# Designing an antibody against a Bradyrhizobium NTF2 family protein

The target is a nuclear transport factor 2 (NTF2) family protein from Bradyrhizobium.

Target sequence: MLKALFASASLAALALATPARAQEAKHDAEKLAVAYQDCVGKHDAACVASLYSKEGVQINPGGVFSDLKATYEKSFKDGTDHIVIRVSHVQPLSNDLVVADGDTDIFIKNDKGETKKVTMF

Starting antibody Fv, with its heavy (H:) and light (L:) chains each numbered sequentially: VH: QVHLVQSGSELKKPGASVKVSCKASGYPIKHLEIKWVRQAPGQGLEWMGWIMDLFGGQAYAQGFTGRFVFSLDTSVDTAFLEISSLKTEDTGIYYCATNAPTDYDEDEPDPPITNVWGRGTLVTVSS VL: QSVLTQPPSASGTPGQSVNISCSGSSSNIGSTDVYWYQQLPGTAPKLLIYRNNQRASGVPDRFSGSKSDTSASLAISGLRSEDEADYYCATREIGSATMLFGGGTKLTVL

Co-folded model of the target and the binder:
Amino acid sequence: MLKALFASASLAALALATPARAQEAKHDAEKLAVAYQDCVGKHDAACVASLYSKEGVQINPGGVFSDLKATYEKSFKDGTDHIVIRVSHVQPLSNDLVVADGDTDIFIKNDKGETKKVTMF
Amino acid sequence: QVHLVQSGSELKKPGASVKVSCKASGYPIKHLEIKWVRQAPGQGLEWMGWIMDLFGGQAYAQGFTGRFVFSLDTSVDTAFLEISSLKTEDTGIYYCATNAPTDYDEDEPDPPITNVWGRGTLVTVSS
Amino acid sequence: QSVLTQPPSASGTPGQSVNISCSGSSSNIGSTDVYWYQQLPGTAPKLLIYRNNQRASGVPDRFSGSKSDTSASLAISGLRSEDEADYYCATREIGSATMLFGGGTKLTVL
């Protein structure tokens, strides 16, 4: 059973249900990052919210499921177009928990249709 | 070309409050992550934390979770740091910083971060 | 929890090279990217090195960064008098939403 942990801005973590080697943990973190990118690129706030694990520590802080959805809906209205997540370092903490670190590029479209990139870590 | 312009020096007595401003120009602050850094006289740099409007995020470093409050007013592109119940050990220079936005371009895959700094605001707390 | 340790001072003569070390642990330098900042007297910090070994825009190539295991190093070759400044390493503790600075190194160019 995969459990994931992402901190706001730049911290991401994965928890694996089976014993994990560092290279396998990194692949799982990257797969979750791709799923996250796909949900955001579709502007599907419910999709984003569905990636959070109830069994692990929260990725991106939030209380109830509806708060997360509303947060991303506002972000899309504010111009968020898509994101790119780069997983750089992964450390298994236990058989069921992985911590990952990386950066996020946020691509924002303004009222003129121009896209700018803001990077967070 | 984002720039951060900070408010002027403050002289306060212990027990007072202070609110330091950091105005962004050249880019809307609602899309920036604003970081705060303290430097006590003759001492090193300390990360205090960060705030951003996008995704509603903020975080405070250990030691800054009580009397220190970050806020944003996106209508005037300004970030604020408020320090309440000032102590003499709060004396120092307070910097705001951010990551410069870049044009959408595949040629720069790993942009720098925390590369734009305000000039700092000196807060002096003395009786 | 580990603190990023830098020597409090370093010195060299014009034209020489100097290395400034930053020692941490597996949960910070060993797991996350390292940044280096220069602070000239009376000024705001300036980014020199990001992501371990990338020079920021306008930084001369005589400045370079590296890391190995749980330590990082800033190398400055061809020292000049204008390099006299305080130098800080910074990184993030894995699992933390905020960064850490090293204690800083005062570089004197004699």

Every structure here is predicted, and every binding outcome is inferred from those structures rather than measured.

## L:N52D

Is L:N52D, in CDR-L2, likely to enhance affinity, reduce it or leave it alone? The prediction is neutral. Aspartate keeps the shape of asparagine and adds a negative charge, but neither version of the antibody settles into a reliable position on the target, so there are no contacts to compare. The starting design remains the current lead.

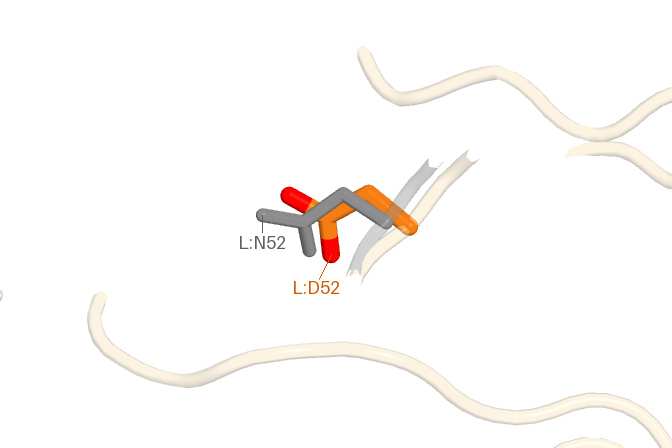
In this close-up of L:N52D the old side chain is gray and the new one orange, while target residues, blue in the close-ups, are too distant to be drawn. The close-ups each come from a single predicted structure, whose polar contacts are dashed; the text counts only contacts that most of the models share.

## L:I94F

If you try L:I94F, what do you anticipate for binding? Essentially no change is predicted. A branched hydrophobic side chain in CDR-L3 becomes a larger aromatic one, yet the binding mode stays uncertain, and the current lead keeps L:Ile94.

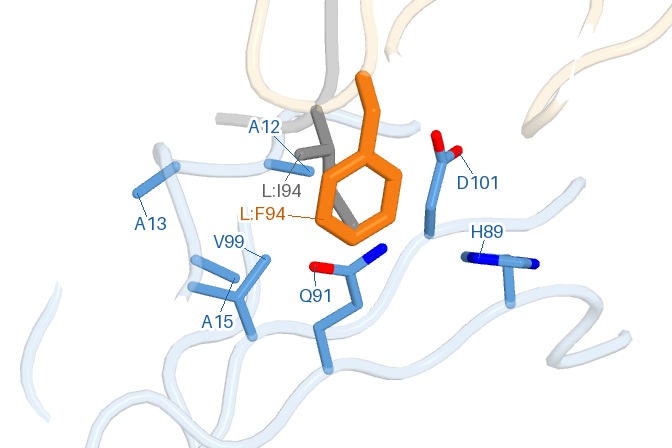
L:I94F is shown with target residues including His89, Gln91, Val99 and Asp101.

## H:Y27I and H:F55Y

What verdict describes the predicted effect on binding of H:Y27I with H:F55Y? Decline. CDR-H1 loses an aromatic ring, and a ring in CDR-H2 gains a hydroxyl. With no trustworthy pose before or after, contacts cannot explain the loss, and neither mutation can be blamed alone. Both are dropped.

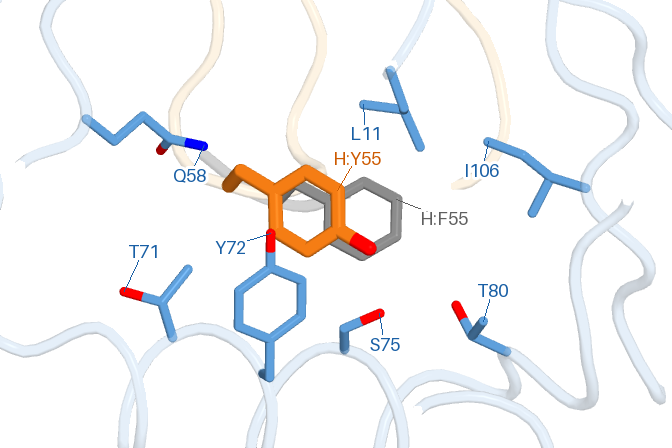
H:F55Y is shown with target residues including Thr71, Tyr72, Ser75 and Ile106.

## H:Y27F and H:F55K

How would you categorise H:Y27F together with H:F55K? The pair is predicted to be affinity-neutral. This time the CDR-H1 residue keeps its ring and sheds its hydroxyl, while the CDR-H2 ring gives way to a flexible, positively charged lysine. The placement is still too uncertain to show why this pair fares differently from the previous one, and neither mutation is kept.

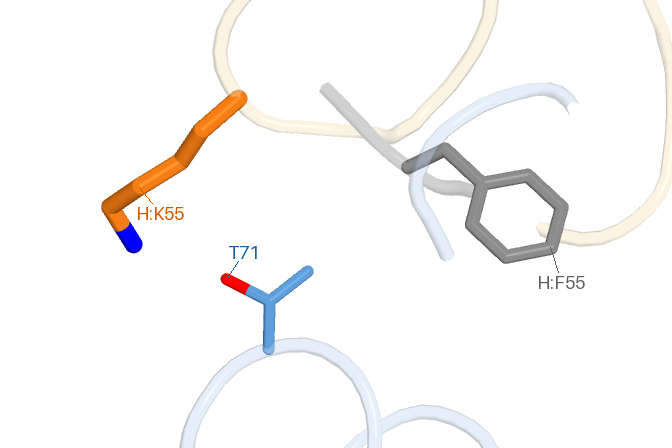
H:F55K is shown near target Thr71, with the old binder laid onto the new pose.

## L:S31G

What would you expect from L:S31G in CDR-L1? Modelled binding stays about the same. Glycine removes a hydroxyl and gives the backbone more freedom, but the antibody still has no well-defined seat on the target. L:Ser31 stays.

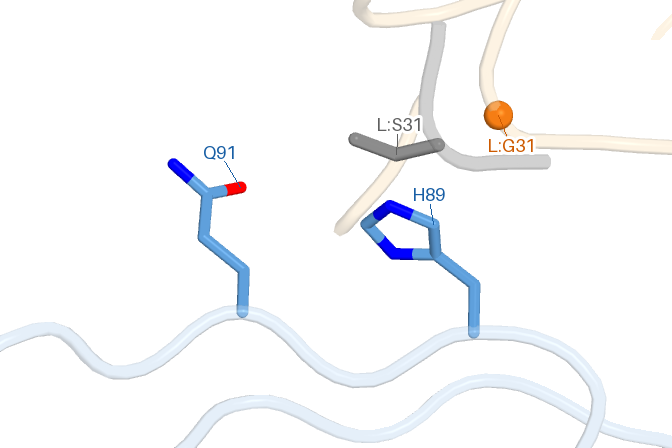
L:S31G is shown with target His89 and Gln91.

## L:T32L

What effect does L:T32L have on predicted binding? Negligible. Replacing this small polar CDR-L1 residue with leucine offers more hydrophobic surface, but no dependable interface emerges to bury it. The current lead is unchanged.

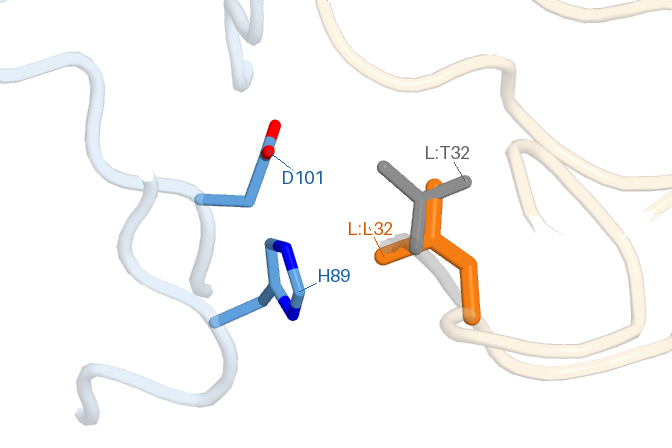
L:T32L is shown with target His89 and Asp101.

## H:Y104D

Is H:Y104D, in CDR-H3, affinity-enhancing, affinity-reducing or affinity-neutral? It is computed to be neutral. The tyrosine version cannot be placed reliably, whereas the variant can, with H:Asp104 resting against Phe107 and Thr115 in the target's strands. A readable contact does not by itself make a better design, and H:Tyr104 is retained.

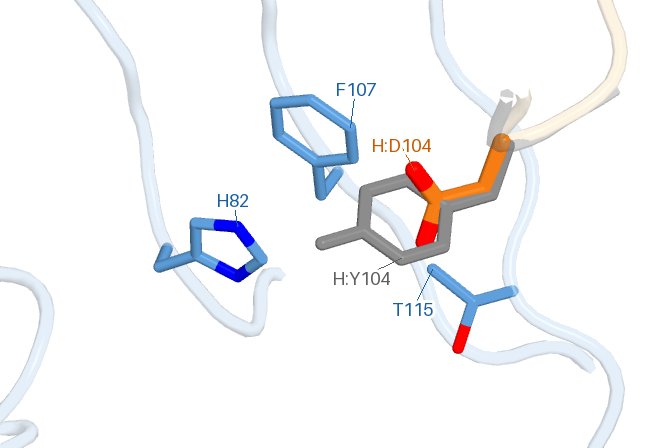
H:Y104D is shown with target His82, Phe107 and Thr115.

## H:H31L and L:R92I

Suppose you combine H:H31L with L:R92I: what happens to binding? A decline is predicted. A polar ring in CDR-H1 and a positive charge in CDR-L3 both become aliphatic side chains. Lost hydrogen bonding or charge pairing could be the cost, but neither design has a pose firm enough to check, and the two effects cannot be separated. Both mutations are discarded.

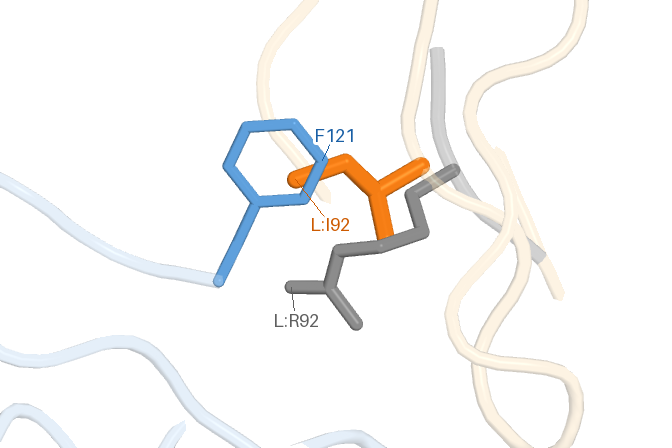
L:R92I is shown near target Phe121, with the old binder laid onto the new pose.

## H:F55P

Which verdict sums up the modelled binding consequence of H:F55P? Decline. There are no reliable contacts to explain it. Since lysine is tolerated here alongside H:Y27F, losing the ring may not be the whole cause. Proline also restricts the backbone and removes its amide hydrogen, which may distort CDR-H2. The current lead keeps H:Phe55.

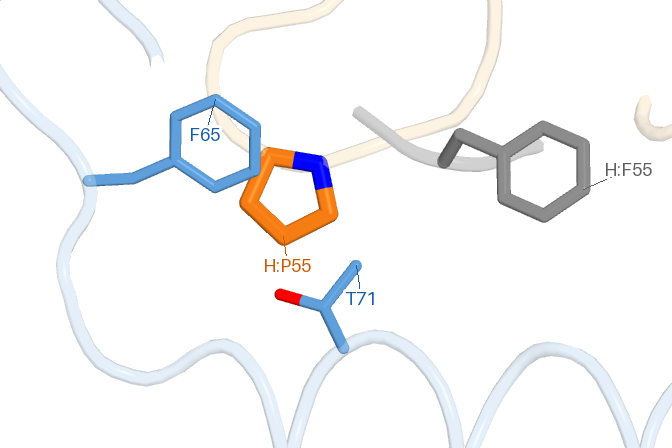
H:F55P is shown with target Phe65 and Thr71, with the old binder laid onto the new pose.

## H:T102E and H:I113L

Would you class H:T102E plus H:I113L as enhancing, reducing or neutral? The expected effect on affinity is neutral. Both lie in CDR-H3, where one adds a negative charge and the other moves the branch point of a hydrophobic side chain. The binding mode is unresolved with or without them, and neither is carried forward.

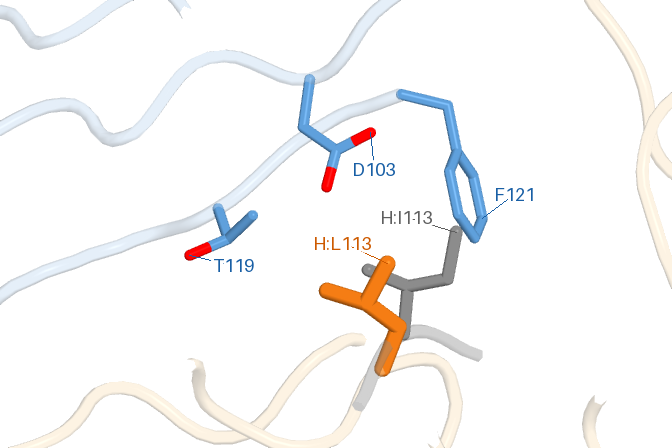
H:I113L is shown with target Asp103, Thr119 and Phe121.

## H:E33L

If you put H:E33L into CDR-H1, what outcome do you anticipate? Predicted binding improves. The glutamate version has no settled pose, but the variant does, and in it H:Leu33 packs against Met120 on a target strand.

Methionine offers a flexible, largely nonpolar surface. Burying a glutamate against it would mean stripping water from a charge, whereas leucine can nestle there without that penalty. This better match is a plausible reason for the gain, which belongs to a single mutation. The H:E33L variant becomes the current lead.

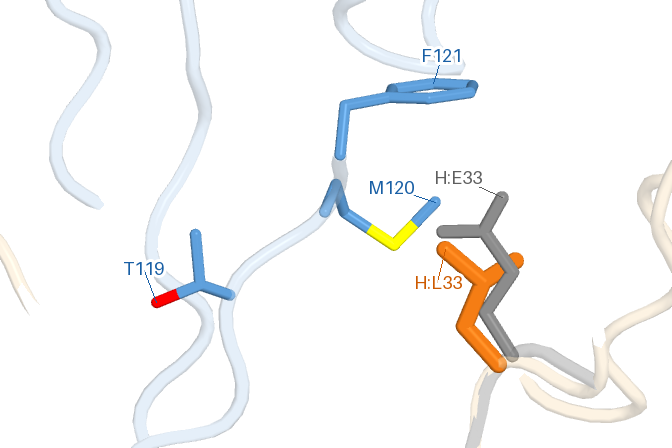
H:E33L is shown with target Thr119, Met120 and Phe121.

## L:S96F

How would you describe, the computed change in binding from L:S96F? Negligible. L:Ser96 in CDR-L3 has no lasting contact with the target, while L:Phe96 forms a hydrogen bond between its backbone and that of target Ser10, a bond that does not use the new ring.

Elsewhere, H:Leu33 gains packing against target Phe121 and L:Arg92 hydrogen bonds to that residue's backbone, but H:Ile113 loses its packing against target Thr119. These shifts may roughly cancel. The current lead keeps its serine.

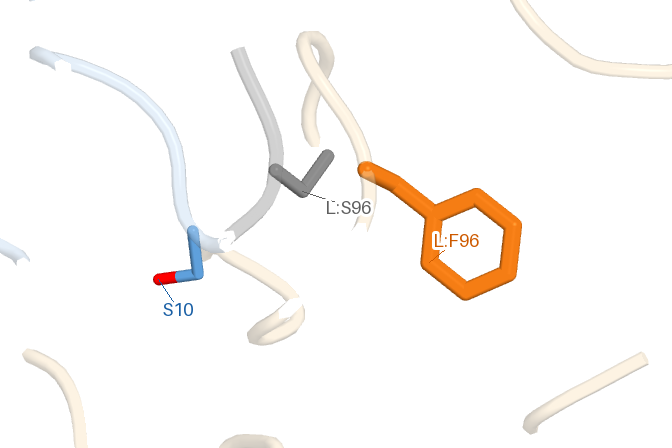
L:S96F is shown with target Ser10.

## H:K30R and H:Y104K

Which category fits H:K30R combined with H:Y104K? The prediction is affinity-neutral. In CDR-H1, H:Lys30 only grazes target Asp78, and the longer arginine packs against it. In CDR-H3, H:Tyr104 just brushes target Phe107, while lysine lies against both Phe107 and Thr115. H:Phe55 also picks up a contact with target Phe6.

The added packing brings no clear benefit. Tyrosine, aspartate and lysine at H:104 have all given similar results within their own comparisons, suggesting that this position is not particular about its side chain. Neither mutation is kept.

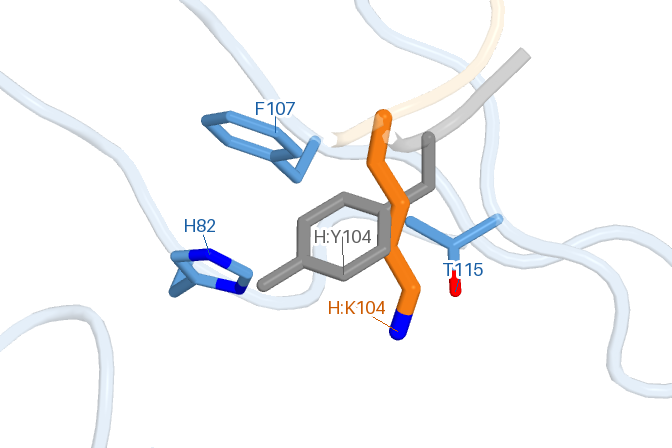
H:Y104K is shown with target His82, Phe107 and Thr115.

## H:H31Y

What do you expect for binding if you try H:H31Y? An improvement is predicted. H:His31 in CDR-H1 already hydrogen bonds to the backbone of Asp78, in a target helix, and packs against Ile108, in a target strand. Tyrosine preserves both interactions and also packs against Asp78.

The larger ring probably fills the space between these target residues better while still offering a polar group. That reading fits the earlier decline with leucine here, although that trial also changes L:Arg92. H:H31Y joins H:E33L in the current lead.

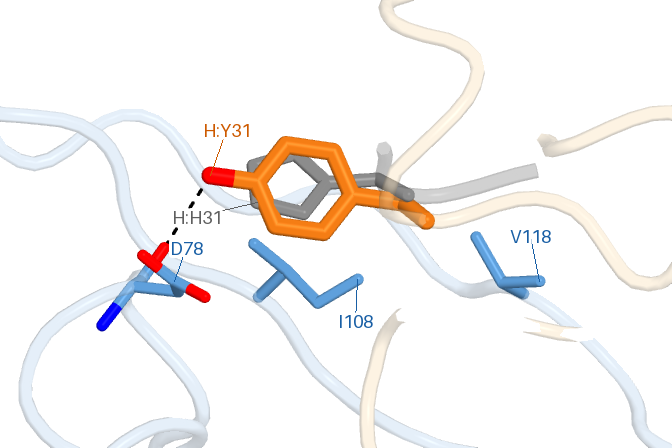
H:H31Y is shown with target Asp78, Ile108 and Val118.

## H:N115D and L:N52D

What verdict captures the predicted binding consequence of H:N115D with L:N52D? Improvement, and a large one. Each turns an amide into a negatively charged carboxylate, in CDR-H3 and CDR-L2 respectively, yet neither position holds a steady contact with the target before or after.

The differences appear elsewhere. H:Gly56 gains a backbone-to-backbone hydrogen bond with target Ser66, and H:Asn99 gains packing against target Phe121. H:Asp53 is relieved of a close approach to the like-charged target Asp78, but also loses its salt bridge with target Lys74. H:Lys30 comes near that same positive lysine, and H:Pro111 stops packing against target Thr119.

The mutations may act indirectly by shifting how the loops sit, but these mixed changes do not explain the size of the gain. L:N52D alone is neutral in the starting design, a different background, so H:N115D cannot be given sole credit. Both enter the current lead.

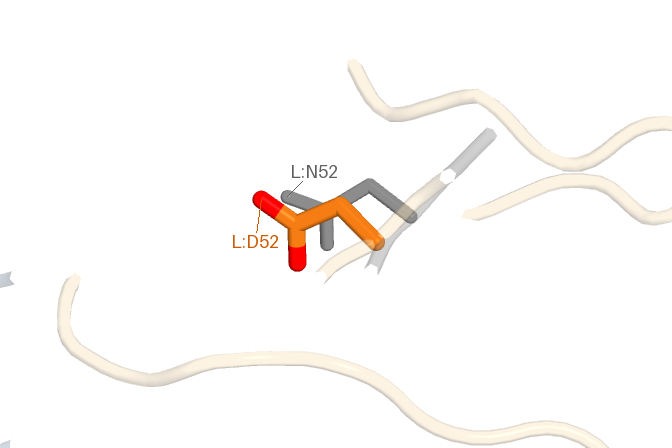
L:N52D is shown in close-up, with no target residue near enough to be drawn.

## The final design and what the target wants

The best design carries H:H31Y, H:E33L, H:N115D and L:N52D. It is predicted to bind far better than the start, with a confidently modelled interface.

Final sequence: VH: QVHLVQSGSELKKPGASVKVSCKASGYPIKYLLIKWVRQAPGQGLEWMGWIMDLFGGQAYAQGFTGRFVFSLDTSVDTAFLEISSLKTEDTGIYYCATNAPTDYDEDEPDPPITDVWGRGTLVTVSS VL: QSVLTQPPSASGTPGQSVNISCSGSSSNIGSTDVYWYQQLPGTAPKLLIYRDNQRASGVPDRFSGSKSDTSASLAISGLRSEDEADYYCATREIGSATMLFGGGTKLTVL

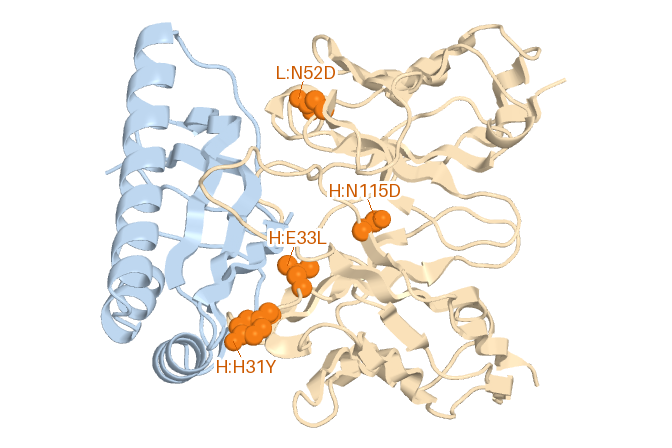
The whole final complex is shown with the target pale blue, the binder pale orange and the side chains that differ from the start as orange spheres.

The predictions favor hydrophobic cover for target Met120 and Phe121. H:Leu33, H:Met52 and H:Phe55 meet the methionine, while H:Ile113, L:Tyr35, L:Tyr50 and L:Met99 gather around the phenylalanine. At H:31 they favor a large ring that can also hydrogen bond, spanning target Asp78 and Ile108. Leucine at H:33 and tyrosine at H:31 have the most direct support, since each helps as a single mutation.

Around this patch, the final model pairs opposite charges. H:Lys30, L:Arg51 and L:Arg92 form salt bridges with target Asp78, Asp103 and Asp101 respectively, and H:Asp103 and H:Asp110 pair with target Lys116 and Lys117, although some like charges remain close. Backbone hydrogen bonds tie H:Gly56 and H:Gln58 to target Ser66 and Val64, and H:Thr102 and H:Tyr104 to target Lys117 and Thr115, so loop shape probably matters in both stretches.

The predictions argue against glutamate at H:33 and proline at H:55, and against the pairs H:Y27I with H:F55Y and H:H31L with L:R92I. They favor a nonpolar patch at target Met120, polar partners around it, and aspartates kept together at H:115 and L:52, even though neither holds on to the target directly.